User: The target is a DUF4332 domain-containing protein from Ignavibacteriota.
Target sequence: MSILDDHSSHAAEQLEWRVSDLPMLRDGYADKLASAGITSFRDILSLATGPSDRRKLAQDLHMEETWLWSAVTATEMAVTLKLDKLTWQLLVNNGVYDARELGRCICSQLHRKLLAYKPVNHQARLTVPSIGKLQNLIDAALVSPRLITK
Starting minibinder: DSLLEELREEFRRVLAGDETDEEADERYRRLFPDEELRRYMRHSRRNLREGIEYFRELLEEAEDEESREEIREEFQEFYERLFRFIRRLARRFQ

Modelled complex:
Amino acid sequence: MSILDDHSSHAAEQLEWRVSDLPMLRDGYADKLASAGITSFRDILSLATGPSDRRKLAQDLHMEETWLWSAVTATEMAVTLKLDKLTWQLLVNNGVYDARELGRCICSQLHRKLLAYKPVNHQARLTVPSIGKLQNLIDAALVSPRLITK
Amino acid sequence: DSLLEELREEFRRVLAGDETDEEADERYRRLFPDEELRRYMRHSRRNLREGIEYFRELLEEAEDEESREEIREEFQEFYERLFRFIRRLARRFQ
Repeated sequence: MSILDDHSSHAAEQLEWRVSDLPMLRDGYADKLASAGITSFRDILSLATGPSDRRKLAQDLHMEETWLWSAVTATEMAVTLKLDKLTWQLLVNNGVYDARELGRCICSQLHRKLLAYKPVNHQARLTVPSIGKLQNLIDAALVSPRLITK
Repeated sequence: DSLLEELREEFRRVLAGDETDEEADERYRRLFPDEELRRYMRHSRRNLREGIEYFRELLEEAEDEESREEIREEFQEFYERLFRFIRRLARRFQ
């Protein structure tokens, strides 16, 4: 069964997050995805099972396949690691779009990069996790199974 | 048990800084027959070694004792989380 079915006894909070929460959204992409019925992280992960379906959707909506894949992996990272939204957005804004990528990071190097990050958006203040928490996330990502098909 | 003692000694060796990556890898091949566990050991060694240097730099740059104490607490948390991770993984291979 899929990861979505494995959580039947209690739902992962991240599955209810919205496409509009993705920090790497391009202009108009949220509306394009909504026109195809894709508005939640649960919907984004439904794209994980079919590379042909993902390619066709990208063509139909005039979206880049590589962007769509990055959205899927960023969503998987949030769900499988149970990231809080601010930590997840911080990682994505710093180029970490995939749990496999996160698991290969050197914690001290990533922590230094996150501390140097200056948000462009004046609204949200992102809190950098402690080095210990960040190491725990990296370690969890390292052993995280890949649940999606490229 | 002997696996836990080996892991404690491994972290002690990394703190001491006496061993090259190649020397550690040779020792891992001898001590840990499973290739996947060896991969995790290399990950933990790399992160601990880089982390030790990072925290050393932070301590050298700190301007007061309050800042140094916060840095020491962060290092302790980092060290403990990394050790617990590799301990849990290593027990899966016993």

Advisor: Every structure and every effect on binding here is a computed prediction, not a measurement.

User: Should E77P+R88K go into the affinity-maturation round?

Advisor: No; predicted binding falls sharply. The binder's Glu77 only grazes target Ser130, while Pro77 and both residues at 88 make no stable contact. Binder Phe55 and Phe78 lose target Ile131. Proline may distort helix 4, though neither substitution is tested alone.

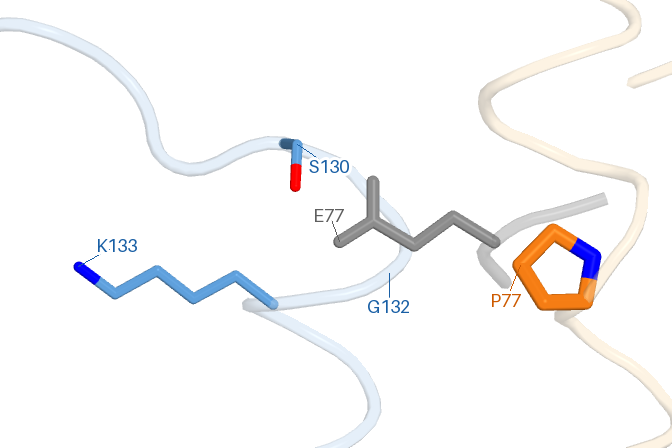
E77P near target Ser130, Gly132 and Lys133, with the old side chain gray, the new one orange and target residues blue. These views use one predicted model apiece and draw its polar contacts as dashes; some don't hold up in repeat predictions, and the text doesn't count them.

User: What verdict would you give P33G?

Advisor: Neutral; predicted binding is flat, so the starting design remains the current lead. Neither residue at this binder loop position engages the target. Binder His43 trades its hydrogen bond to target Asp139 for one to the Cys105 backbone, and binder Glu50 gains one to target Gln109.

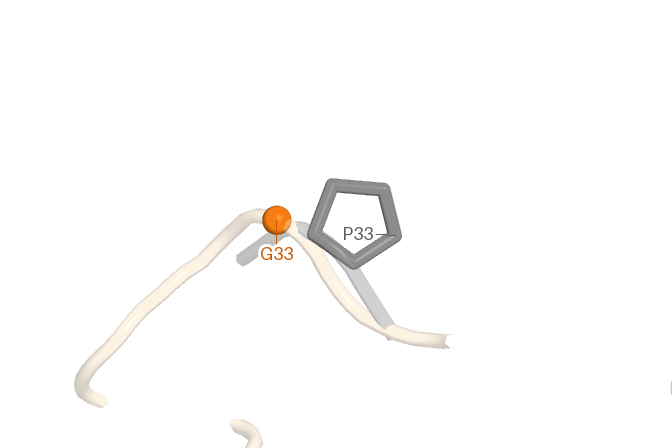
P33G, with no target residue near enough to draw.

User: Which direction does binding move with F78H+R88A?

Advisor: Steeply downward, in the prediction. Binder Phe78 rests against target Ile131 and Gln135, whereas His78 keeps only Gln135. Position 88 stays out of contact. A smaller, more polar ring probably covers Ile131 poorly, but R88A may contribute.

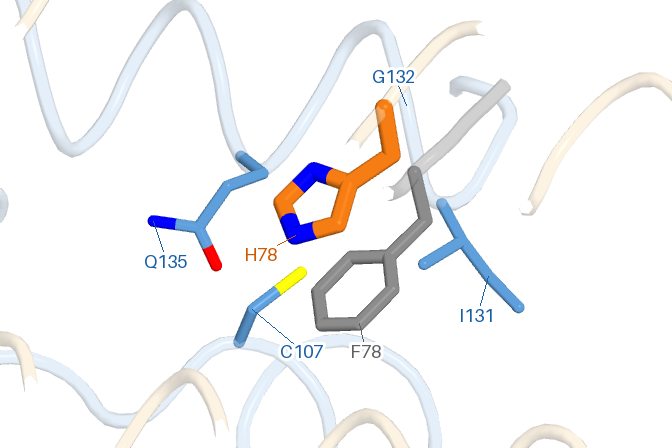
F78H beside target Cys107, Ile131, Gly132 and Gln135.

User: Should F85Q be taken forward?

Advisor: No; it is predicted to undermine binding severely. Binder Phe85, on helix 4, lies against target Asp139, Leu142 and Val143. With glutamine, the binder cannot be placed reliably, suggesting that this largely greasy patch needs a hydrophobic partner.

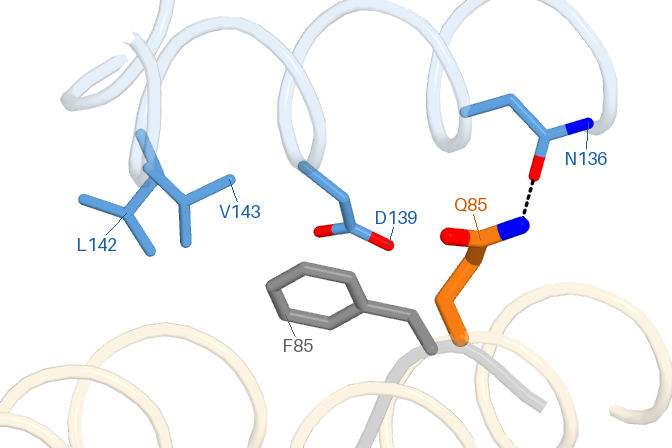
F85Q beside target Asp139, Leu142 and Val143.

User: What is your verdict on L82Y?

Advisor: Unfavourable; modelled binding goes down. Binder Leu82 sits against target Gln135, and tyrosine loses that contact. Farther along helix 4, Phe85 lets go of target Leu142, and Leu89 of target Val143. The bulky ring may fit less well than leucine.

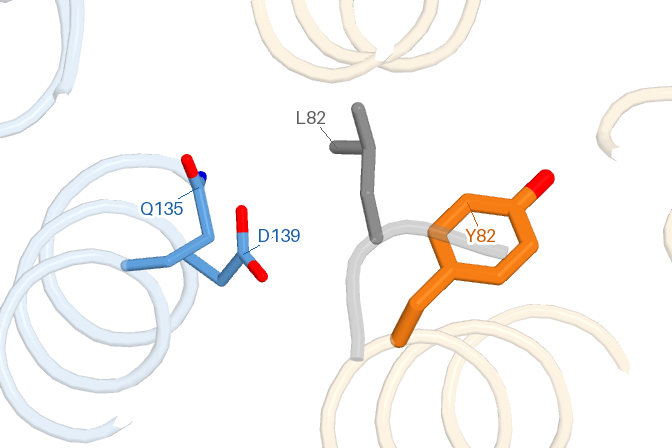
L82Y near target Gln135 and Asp139.

User: Which way does binding move with F78Y?

Advisor: Nowhere; it is predicted to stay about level, and the substitution is not kept. Binder Tyr78 retains target Ile131 and Gln135, reaches Gly132 and hydrogen-bonds to Gln135. The six-membered ring seems to suffice, with no clear return on the hydroxyl.

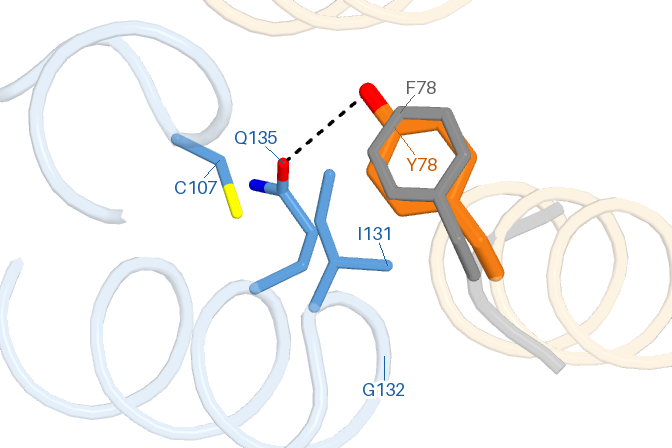
F78Y beside target Cys107, Ile131, Gly132 and Gln135.

User: Should N47Q+E74Q go into the maturation round?

Advisor: Yes; the pair is predicted to boost binding and becomes the current lead. On binder helix 3, Asn47 hydrogen-bonds to the target's Cys107 backbone and touches Gln135. The longer Gln47 does both and also bonds to the Cys105 backbone. Position 74 just brushes target Ile131 either way. The added bond is a plausible cause, but this trial cannot separate the substitutions.

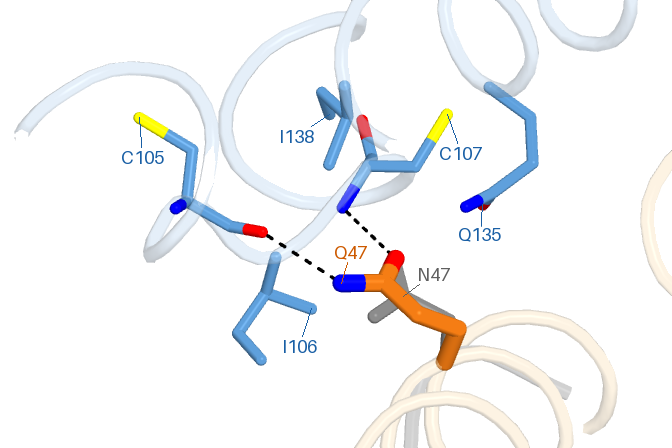
N47Q beside target Cys105, Ile106, Cys107 and Gln135.

User: How would you judge Q47L?

Advisor: Very unfavourable; predicted binding drops far below the current lead, and no dependable arrangement emerges. Leucine lacks the amide that binder Gln47 offers the target backbone at Cys105 and Cys107, so it would probably leave those polar groups unpartnered.

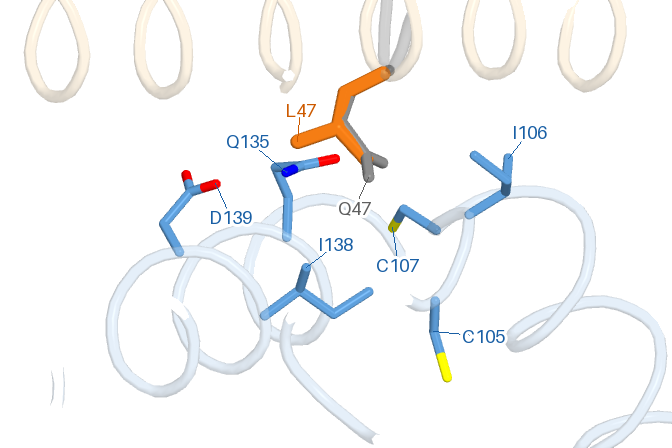
Q47L laid onto the earlier design's pose, near target Cys105, Cys107 and Gln135.

User: Where does F55M take binding?

Advisor: Upward, by prediction, so it joins the current lead. Binder Phe55 touches target Ile131, while Met55 has no lasting target contact. Neighbouring binder Tyr54 settles against target His111, as it does in the starting design. Flexible methionine may give it room, but the contacts do not clearly explain the gain.

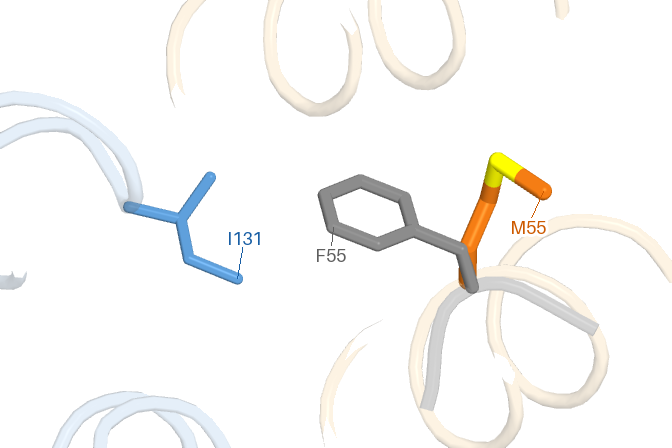
F55M near target Ile131.

User: Should Q47Y go forward?

Advisor: No; it is expected to weaken binding greatly, and the binder's placement becomes uncertain. Tyrosine can hydrogen-bond, but its large, rigid ring probably cannot reproduce the fit of binder Gln47 against the target's Cys105 and Cys107 backbone.

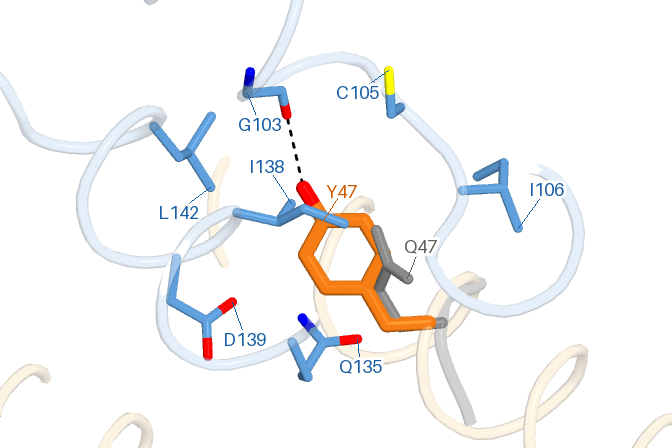
Q47Y near target Cys105, Ile106, Gln135 and Asp139.

User: What verdict would you give Q47K+F75L?

Advisor: Strongly unfavourable; computed binding plunges, with no trustworthy model of the complex. Binder Phe75 only skims target Ile131 in the current lead, whereas Gln47 bonds to the target backbone. Lysine donates hydrogen bonds but cannot accept them as an amide does. That makes Q47K the likelier cause, though F75L is not excluded.

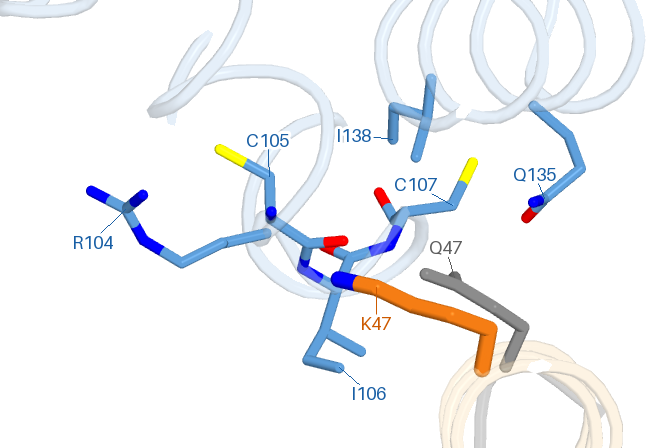
Q47K laid onto the earlier design's pose, near target Cys105, Cys107 and Gln135.

User: Which direction does binding move with E50V+Q74A?

Advisor: Far downward, according to the prediction. Binder Val50 touches target Ile106 just as Glu50 does. Binder Gln74 lightly meets target Ile131 and Gly132, and alanine keeps only the former. Such small contact changes do not explain the loss, and either substitution could be responsible.

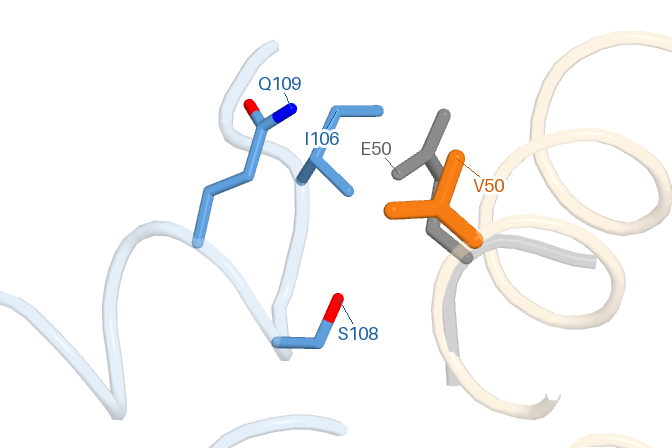
E50V beside target Ile106, Ser108 and Gln109.

User: Should L82N go into the maturation round?

Advisor: No; it seems to undermine binding in the prediction, although binder Asn82 still touches target Gln135, as leucine does. Since tyrosine also does worse here, leucine's size and hydrophobicity may both matter, perhaps for seating helix 4.

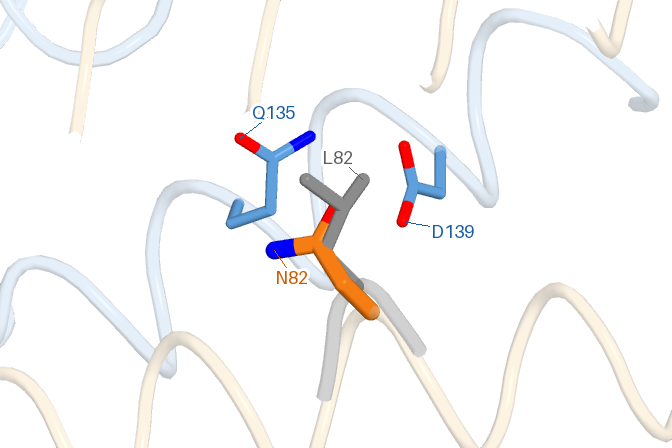
L82N near target Gln135 and Asp139.

User: What is the verdict on Y54F+F85Y?

Advisor: Heavily unfavourable; predicted binding collapses, leaving no reliable placement. Binder Tyr54 nestles among target Ser108, His111, Arg112 and Ile131, hydrogen-bonding to His111. Phenylalanine lacks the hydroxyl for such a bond, while binder Tyr85 would bring one to the greasy patch at target Leu142 and Val143. Either change, or both, could be costly.

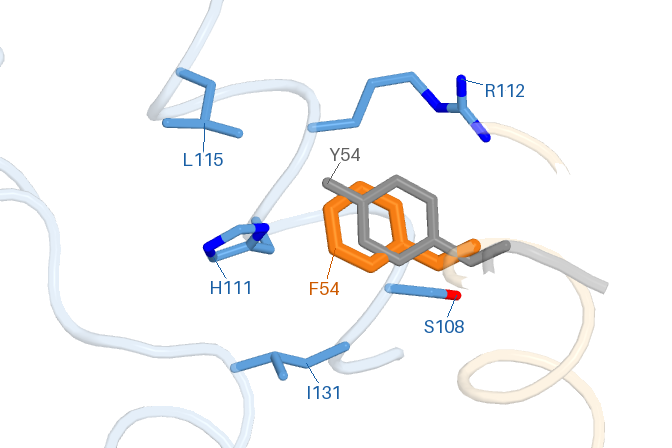
Y54F laid onto the earlier design's pose, near target Ser108, His111, Arg112 and Ile131.

User: Which way does R81V move binding?

Advisor: Upward, as modelled, and it enters the current lead. Binder Arg81 contacts only target Gly132 at this stage, while valine also meets Gln135 and Asn136. A short, branched side chain seems to sit snugly on this target helix, and removing a positive charge near target Lys133 may help.

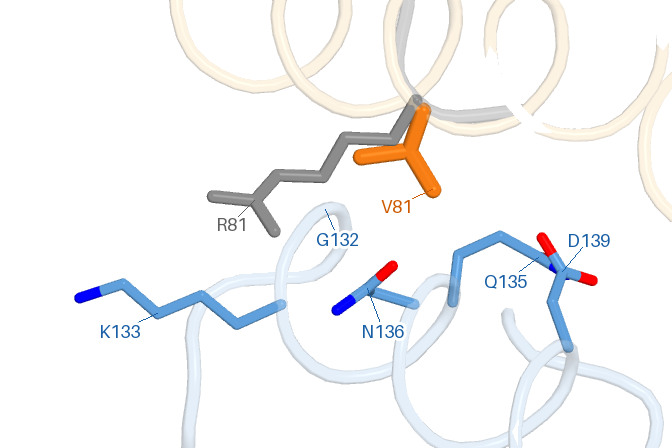
R81V beside target Gly132, Lys133, Gln135 and Asn136.

User: Should E50L+V81L be carried forward?

Advisor: No; predicted binding declines, so the current lead stands. Binder Leu50 keeps glutamate's contact with target Ile106. Binder Leu81 retains target Gly132 but loses valine's contacts with Gln135 and Asn136. That fits a preference for a compact residue at 81, though E50L may share the blame.

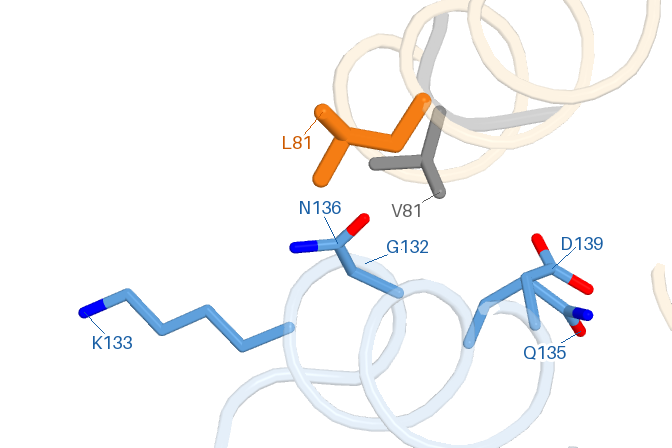
V81L beside target Gly132, Gln135 and Asn136.

User: Which design comes out best?

Advisor: The one carrying N47Q+F55M+E74Q+R81V. It is predicted to bind far better than the starting design, with a confidently modelled interface.
Final sequence: DSLLEELREEFRRVLAGDETDEEADERYRRLFPDEELRRYMRHSRRQLREGIEYMRELLEEAEDEESREEIREQFQEFYEVLFRFIRRLARRFQ

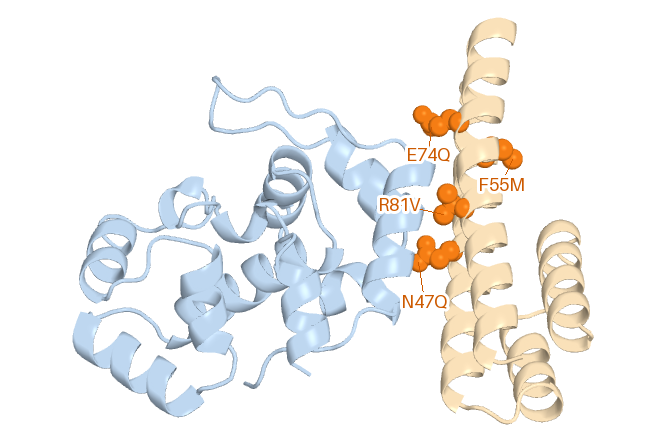
The final complex, with the target pale blue, the binder pale orange and side chains that differ from the start as orange spheres.

User: What does this target want from a binder?

Advisor: The predictions favour precise polar contacts from binder helix 3 and well-fitted hydrophobic ones from helix 4.

On helix 3, they favour an amide at 47, with glutamine reaching the target backbone at Cys105 and Cys107. Binder Tyr54 bonds to target His111 and looks worth keeping, though it is never changed alone, and methionine beats phenylalanine at 55. Binder Tyr40 against target Leu142 and Val143, His43 at target Asp139, Arg46 at target Ile106 and Glu57 in a salt bridge with target Arg112 also contribute contacts, but go untested.

On helix 4, they favour phenylalanine or tyrosine at 78 over target Ile131 and Gln135, compact valine at 81 by target Gly132, leucine at 82 against target Gln135, and phenylalanine at 85 on target Leu142 and Val143.

They disfavour leucine or tyrosine at 47, tyrosine or asparagine at 82, and glutamine at 85. On weaker evidence from paired substitutions, they also argue against lysine at 47, hydrophobic replacements for Glu50, proline at 77, histidine at 78, leucine at 81 and tyrosine at 85.